Editing a nanobody against a Bacillota inorganic diphosphatase

The target is inorganic diphosphatase from Bacillota: MKSYLGKTVDIRIDRPIGSTHPKYPGLSYPVNYGYIPNVLGGDGEELDVYLLGVNEPVTEYKGKIIGIAHREDDVEDKLVAASVDLTFTKEHIEQAIRFQEKYYKTTVEVLK

The starting nanobody, numbered sequentially rather than by an antibody scheme: EVQLVESGGGLVQAGGSLRLSCVASGITISNHSMAWYRQPPGNERDWVATIVRGRLNYADSVKGRFTVSRDNAKNTLYLQMNSLEPEDTATYYCWDFLQVIWGQGTLVTVSS

Here is the predicted structure of the unmutated complex.
């Protein structure tokens, strides 16, 4: 996972801003959320990515990995991306993803 | 530069009402995913309410008493707080998910 920090990746957005969470139907995605195509995580599924700082719903984005959400109670970490010129503090990243991460025991690692 | 500035806080007796404003400058917030949080004295920030493309969600502790609205012409997010209780005493913050920024906060004190 740490090898992704600072790398630019192609992201496919399957949960754009405003879409409904598949598990928590009262929850809408306040940010774009997607995955890195053809890259599998520890559970054999594609790596999920939060996309921050993009103010419109999108279907794809080329972004820089600026953080990792480490889920202690899950086998799969999630990545956090933004445009190549943006960074956010650990605290701001934690806040931006808390809408979904509040259901897990998550700690955030940021790009220095 | 983008800023969120909360106002409308103050001292109010239990059972009273207040309306908080979060005025955005430097960006238009009309379709932004946004939230209200509060930080009671000596405690962590607690989620209060979220708006995503017109869908509203509230913490159980405030349902039926607090209402979020947005005035696009004034570029302002509101929190209407009715039937205030001493437990509502906190600094109230607005959050913009898309800009990934906090407001400055406004203090609400509810006396018994």
């Amino acid at each position: 996972m740490k090898s992704y920090l600072g790398k630019t990746v192609d992201i496919r957005i399957d949960r754009p801003i405003g879409s409904t969470h598949p598990k928590y139907p009262g929850l809408s995605y306040p940010v774009n959320y997607g995955y890195i195509p053809n890259v599998l995580g520890g559970d054999g599924e594609e790596l999920d990515v939060y996309l921050l700082g993009v103010n419109e719903p999108v279907t794809e984005y080329k972004g820089k990995i600026i953080g990792i959400a480490h889920r202690e109670d899950d086998v799969e970490d999630k990545l956090v991306a933004a445009s190549v010129d943006l960074t956010f503090t650990k605290e701001h990243i934690e806040q931006a993803i808390r809408f979904q991460e509040k259901y897990y025991k998550t700690t955030v690692e940021v790009l220095k | 530069e983008v800023q969120l500035v909360e106002s409308g806080g103050g001292l109010v007796q239990a059972g009273g009402s207040l309306r908080l404003s979060c005025v955005a400058s430097g960006i238009t917030i009309s379709n932004h995913s946004m939230a209200w949080y509060r930080q009671p004295p000596g405690n962590e920030r607690d989620w209060v309410a979220t708006i995503v493309r017109g869908r509203l969600n509230y913490a159980d502790s405030v349902k039926g008493r607090f209402t979020v609205s947005r005035d696009n012409a004034k570029n302002t997010l509101y929190l209407q707080m009715n039937s205030l209780e001493p437990e509502d005493t906190a600094t109230y913050y607005c959050w913009d998910f898309l800009q990934v920024i906090w407001g400055q906060g406004t203090l609400v004190t509810v006396s018994s």

All structures here are models, and every effect on binding is predicted from them rather than measured.

1. What does W95T do in the binder's CDR3? Predicted affinity is far lower, so the starting sequence remains the working design. The tryptophan lies against H92, Q95 and A96 on a target helix, whereas the threonine candidate cannot be placed reliably on the target. A small, polar side chain probably cannot replace the broad face that the indole ring presents to this helix.

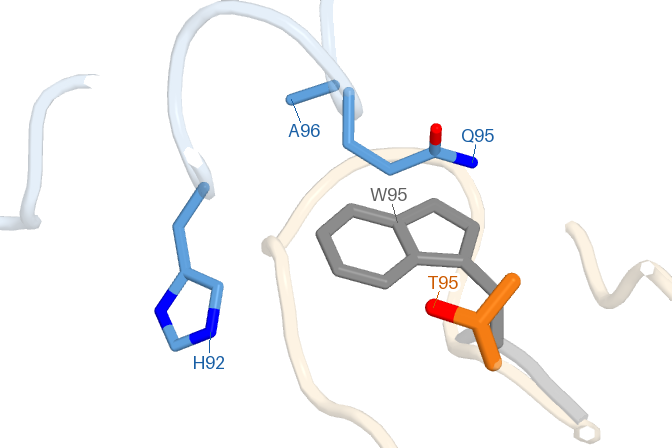
Binder edit W95T is overlaid on the earlier pose near target H92, Q95 and A96, with the old side chain gray, the new one orange and target residues blue. Here and below, any dashes link polar atoms that lie close in one sampled model; the discussion ignores those that don't recur across predictions.

2. How does I27K, in CDR1, compare? The calculation is essentially indifferent, and the edit is not kept. Neither isoleucine nor lysine makes a lasting contact with the target, which likely explains why a new charge matters so little. Elsewhere, binder R53 picks up a contact with target P57, without evident benefit.

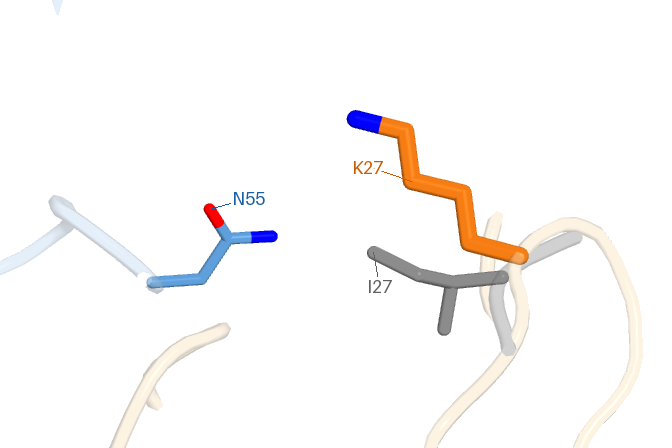
Binder edit I27K is shown with target N55.

3. What happens with S33R, also in CDR1? It is strongly disfavored by the calculation, and serine stays. The serine sits against the target's loop residue P30 and hydrogen-bonds to its backbone. With arginine, the model finds no dependable binding arrangement. Such a close approach to the backbone probably leaves little room for a longer side chain.

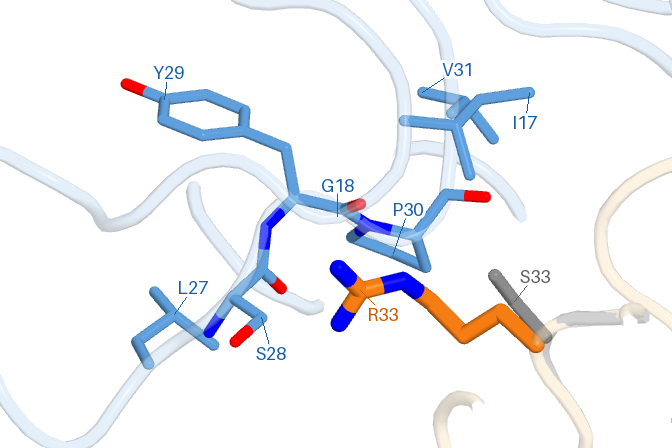
Binder edit S33R is overlaid on the earlier pose beside target residues L27 to V31.

4. Can R53K be made in CDR2? Only with much lower predicted affinity, so it is set aside. The arginine rests against target loop residues I17 and G18, while the lysine candidate has no convincing docked position. Both residues are positive, suggesting that arginine's reach or its flat guanidinium group matters beyond its charge.

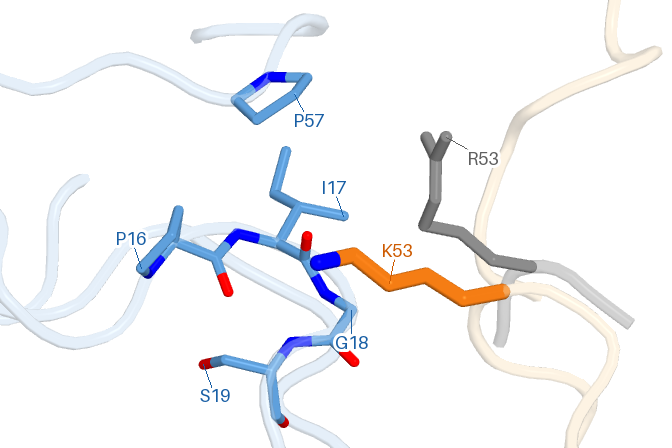
Binder edit R53K is overlaid on the earlier pose near target I17, G18 and P57.

5. Where does V52M, one position earlier, lead? Predicted affinity falls steeply, and the working design keeps valine. Its compact side chain fits against target S28 and P30, but with methionine the placement of the binder becomes uncertain. Methionine is hydrophobic too, so its greater length and unbranched shape are the likelier problems.

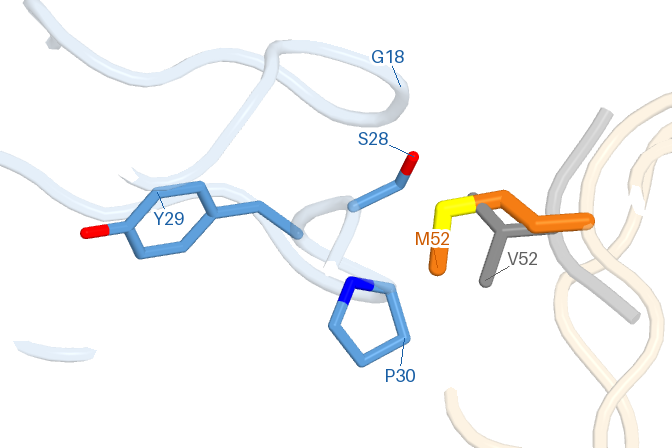
Binder edit V52M is overlaid on the earlier pose beside target G18, S28, Y29 and P30.

6. And what of V52H at the same position? The calculation disfavors it heavily, and it is dropped. Histidine puts a polar ring where valine meets target S28 and P30, and no trustworthy complex emerges. Two chemically different but larger replacements behave alike, which points to a tight space suited to a small, branched side chain.

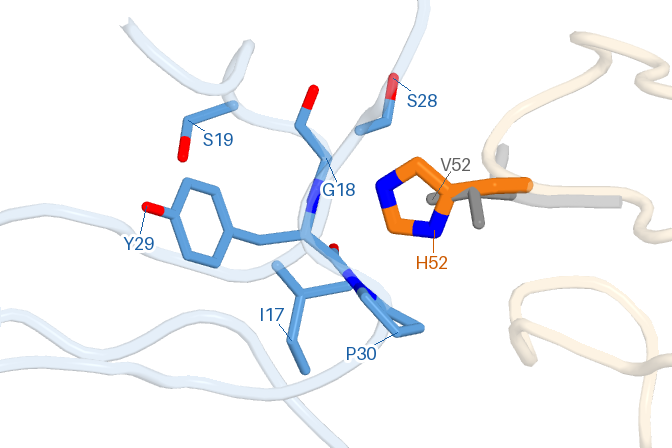
Binder edit V52H is overlaid on the earlier pose near target I17, S28, Y29 and P30.

7. How does R55Y fare in CDR2? Its predicted affinity is far below the working design's, so it goes no further. Arginine hydrogen-bonds to target S28, whereas the tyrosine candidate has no well-defined binding mode. Tyrosine can form hydrogen bonds too, but its rigid, uncharged ring may suit this loop less than a flexible, positive side chain.

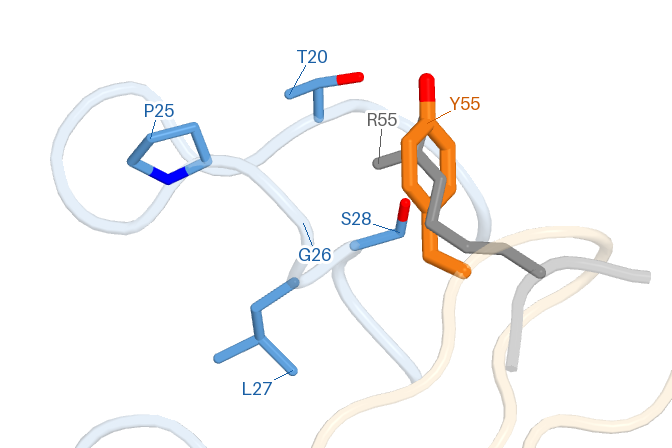
Binder edit R55Y is shown with target T20, P25, G26, L27 and S28.

8. What follows from R53I in CDR2? Predicted affinity is sharply lower, and arginine is retained. Isoleucine might seem a natural partner for target I17, which the arginine touches along with G18, yet this candidate cannot be docked with any certainty. Taken with R53K, this suggests that neither hydrophobicity nor charge alone replaces arginine's length and shape.

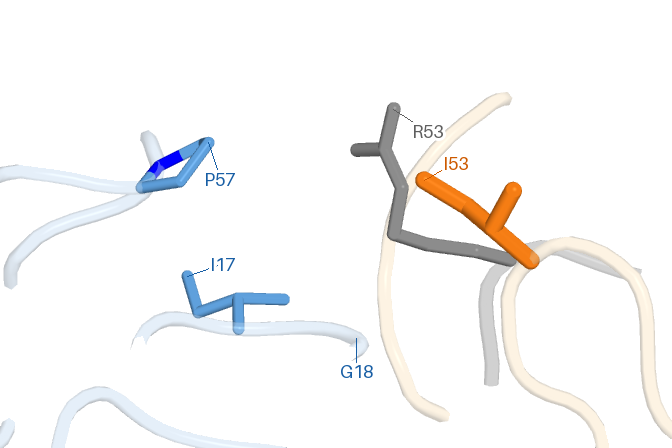
Binder edit R53I is overlaid on the earlier pose near target I17, G18 and P57.

9. What is the effect of V100L in CDR3? The calculation favors it, and this candidate becomes the working design. Valine touches target F88 and H92. Leucine keeps both, reaches A96 and hydrogen-bonds to H92 through its own backbone. Its extra carbon plausibly fills the space beside the helix more fully. Other contacts shift too and may contribute: binder N31 hydrogen-bonds to target N55, binder R53 meets target P57, and binder L98 trades target I17 for G53.

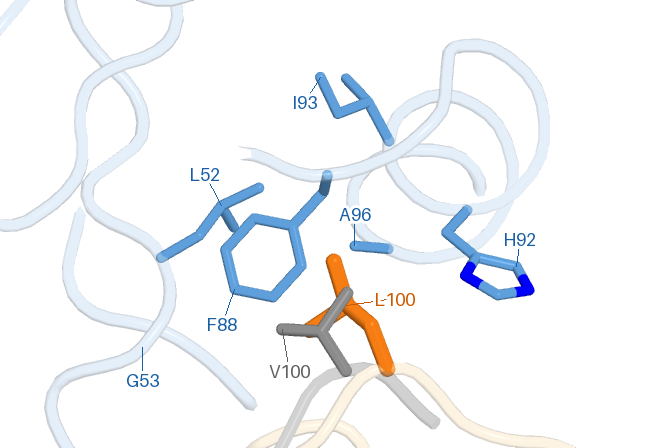
Binder edit V100L is shown with target F88, H92, I93 and A96.

10. How does the CDR3 loop respond to L98K? The edit is strongly disfavored by the calculation and is discarded. In the working design, leucine covers the target loop formed by G53, V54 and N55. With lysine, the model cannot settle on a bound position. A likely reason is that this patch offers a charged amine too little to repay its loss of water.

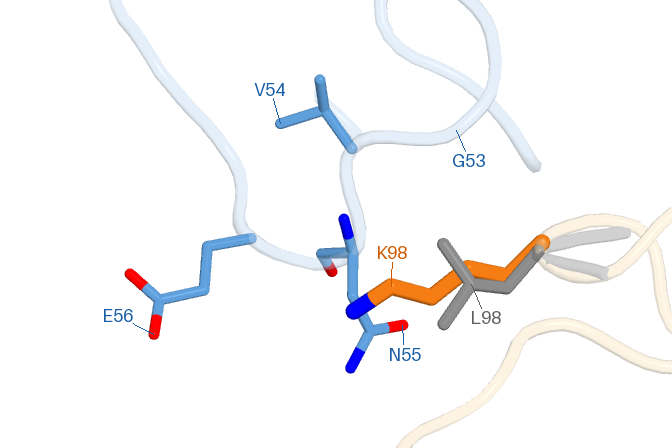
Binder edit L98K is overlaid on the earlier pose beside target G53, V54, N55 and E56.

11. What does N57I bring to CDR2? Predicted affinity is about the same, so the working design is unchanged. Asparagine hydrogen-bonds to the backbone of target G26. Isoleucine cannot do so with its side chain and leans on target S28 instead, while binder V52 loses its own contact with S28. The gains and losses appear to cancel.

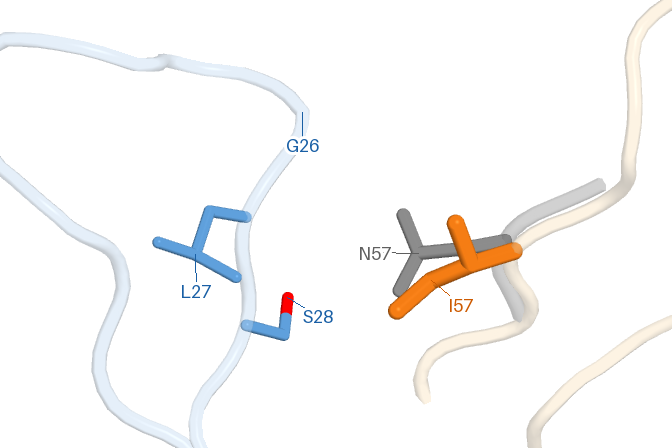
Binder edit N57I is shown with target G26, L27 and S28.

12. How about N57D at that position? Predicted affinity is higher, and the edit joins V100L in the working design. In place of asparagine's hydrogen bond to target G26, aspartate nestles against G26 and L27 and hydrogen-bonds to both the backbone and side chain of S28. Binder V52 also gains a contact with target I17. A carboxylate accepts hydrogen bonds well, so pairing with the serine's backbone NH and hydroxyl plausibly gives it an advantage over asparagine and isoleucine.

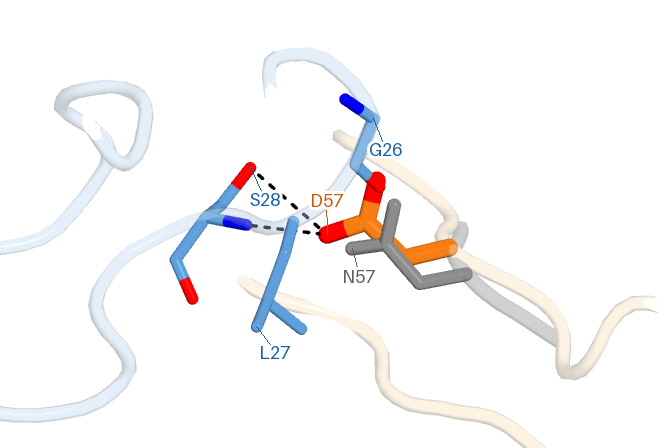
Binder edit N57D is shown with target G26, L27 and S28.

13. What does the calculation make of L98Y in CDR3? It shows no real preference, and leucine stays. Tyrosine covers the same target residues, G53, V54 and N55, while binder H32 gains a contact with N55. Set beside L98K, this suggests that the site can take a larger side chain, provided it offers an uncharged, largely nonpolar surface.

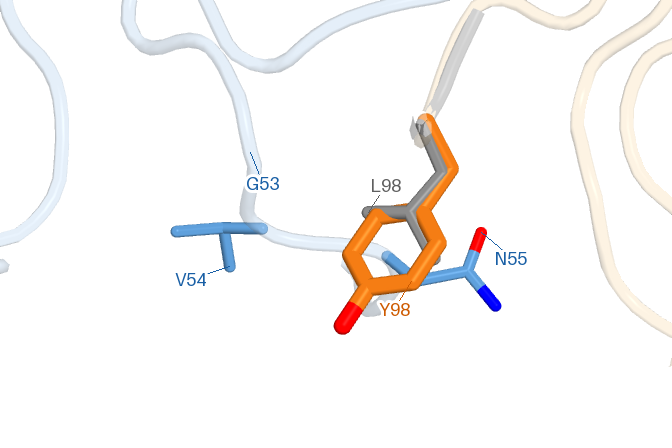
Binder edit L98Y is shown with target G53, V54 and N55.

14. How does R55K play out in CDR2? It is favored by the calculation and is carried into the working design. By this stage, the arginine only grazes target G18, T20 and S28, with binder D57 now hydrogen-bonding to S28. Lysine settles against G18 and donates a hydrogen bond to its backbone. It keeps the flexibility and charge that tyrosine lacked, and its smaller tip may reach the carbonyl more easily than arginine's.

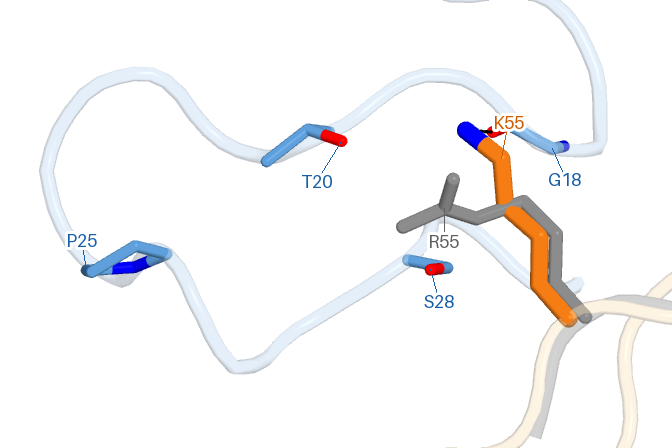
Binder edit R55K is shown with target G18, T20, P25 and S28.

15. What comes of F97L in CDR3? Predicted affinity is much lower, so phenylalanine remains. Its ring spans two parts of the target, touching P30 and V31 in a loop and A96 in the helix. The leucine candidate yields no reliable complex. Although leucine is hydrophobic, it is probably too small, and not flat enough, to bridge those surfaces.

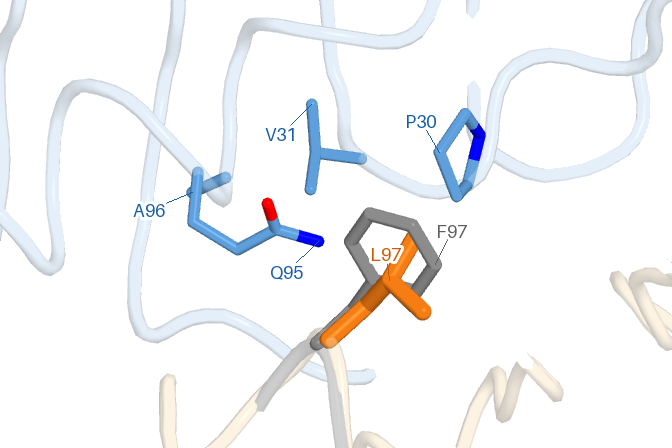
Binder edit F97L is overlaid on the earlier pose near target P30, V31, Q95 and A96.

16. What happens when CDR1 carries S33N? The calculation disfavors it by a wide margin, and serine is kept. Asparagine preserves the hydrogen bond to the backbone of target P30 but loses serine's snug fit against that residue. Binder V52 loses target I17 and Y29, and binder K55 swaps its hydrogen bond to target G18 for one to S28. Binder L100 gains target L52, evidently too little to compensate. As with S33R, extra bulk is the likely cause, here apparently shifting the neighboring CDR2.

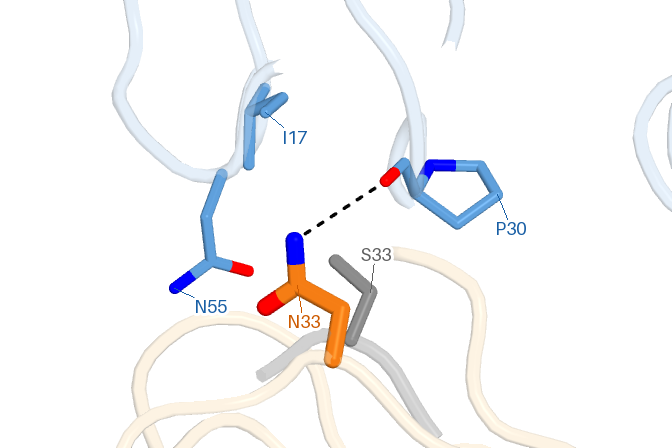
Binder edit S33N is shown with target I17, P30 and N55.

The best design overall carries V100L, N57D and R55K. The calculation favors it strongly over the start and models its interface with confidence.

Its sequence is: EVQLVESGGGLVQAGGSLRLSCVASGITISNHSMAWYRQPPGNERDWVATIVRGKLDYADSVKGRFTVSRDNAKNTLYLQMNSLEPEDTATYYCWDFLQLIWGQGTLVTVSS

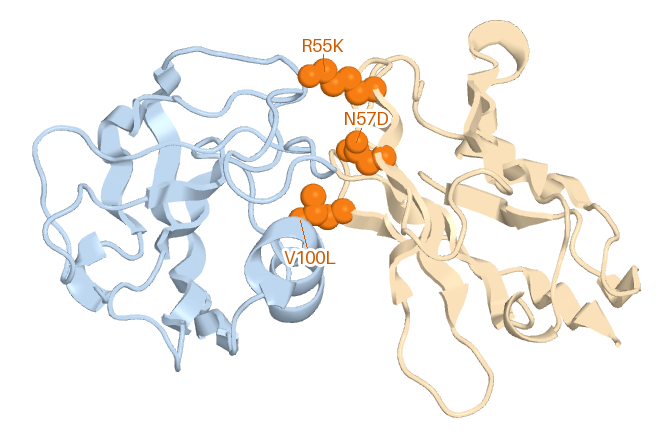
The final complex shows the target in pale blue and the binder in pale orange, with side chains that differ from the start as orange spheres.

What, then, does this target want from a binder? Around the target's helix, the predictions favor generous hydrophobic side chains: binder W95 across H92, Q95 and A96, binder F97 bridging A96 to P30 and V31, and binder L100 against F88, H92 and A96. The binder's framework residue W102 also touches target Q95, though it is untested. Over the target's G53 to N55 loop, leucine and tyrosine serve about equally at binder position 98.

Near target P30, the predictions favor small residues, namely binder S33 for its close backbone hydrogen bond and binder V52 for its compact fit. The surrounding target loops call for well-placed polar groups: binder D57 hydrogen-bonding to S28, binder K55 to the backbone of G18, and binder R53 to the backbone of N55 while lying against I17 and P57.

On the binder, the calculations advise against shrinking the aromatic residues at 95 and 97, enlarging 33 or 52, replacing R53, or placing tyrosine at 55 or lysine at 98. Chemical similarity alone is a poor guide, since changing arginine to lysine raises predicted affinity at position 55 and greatly lowers it at 53.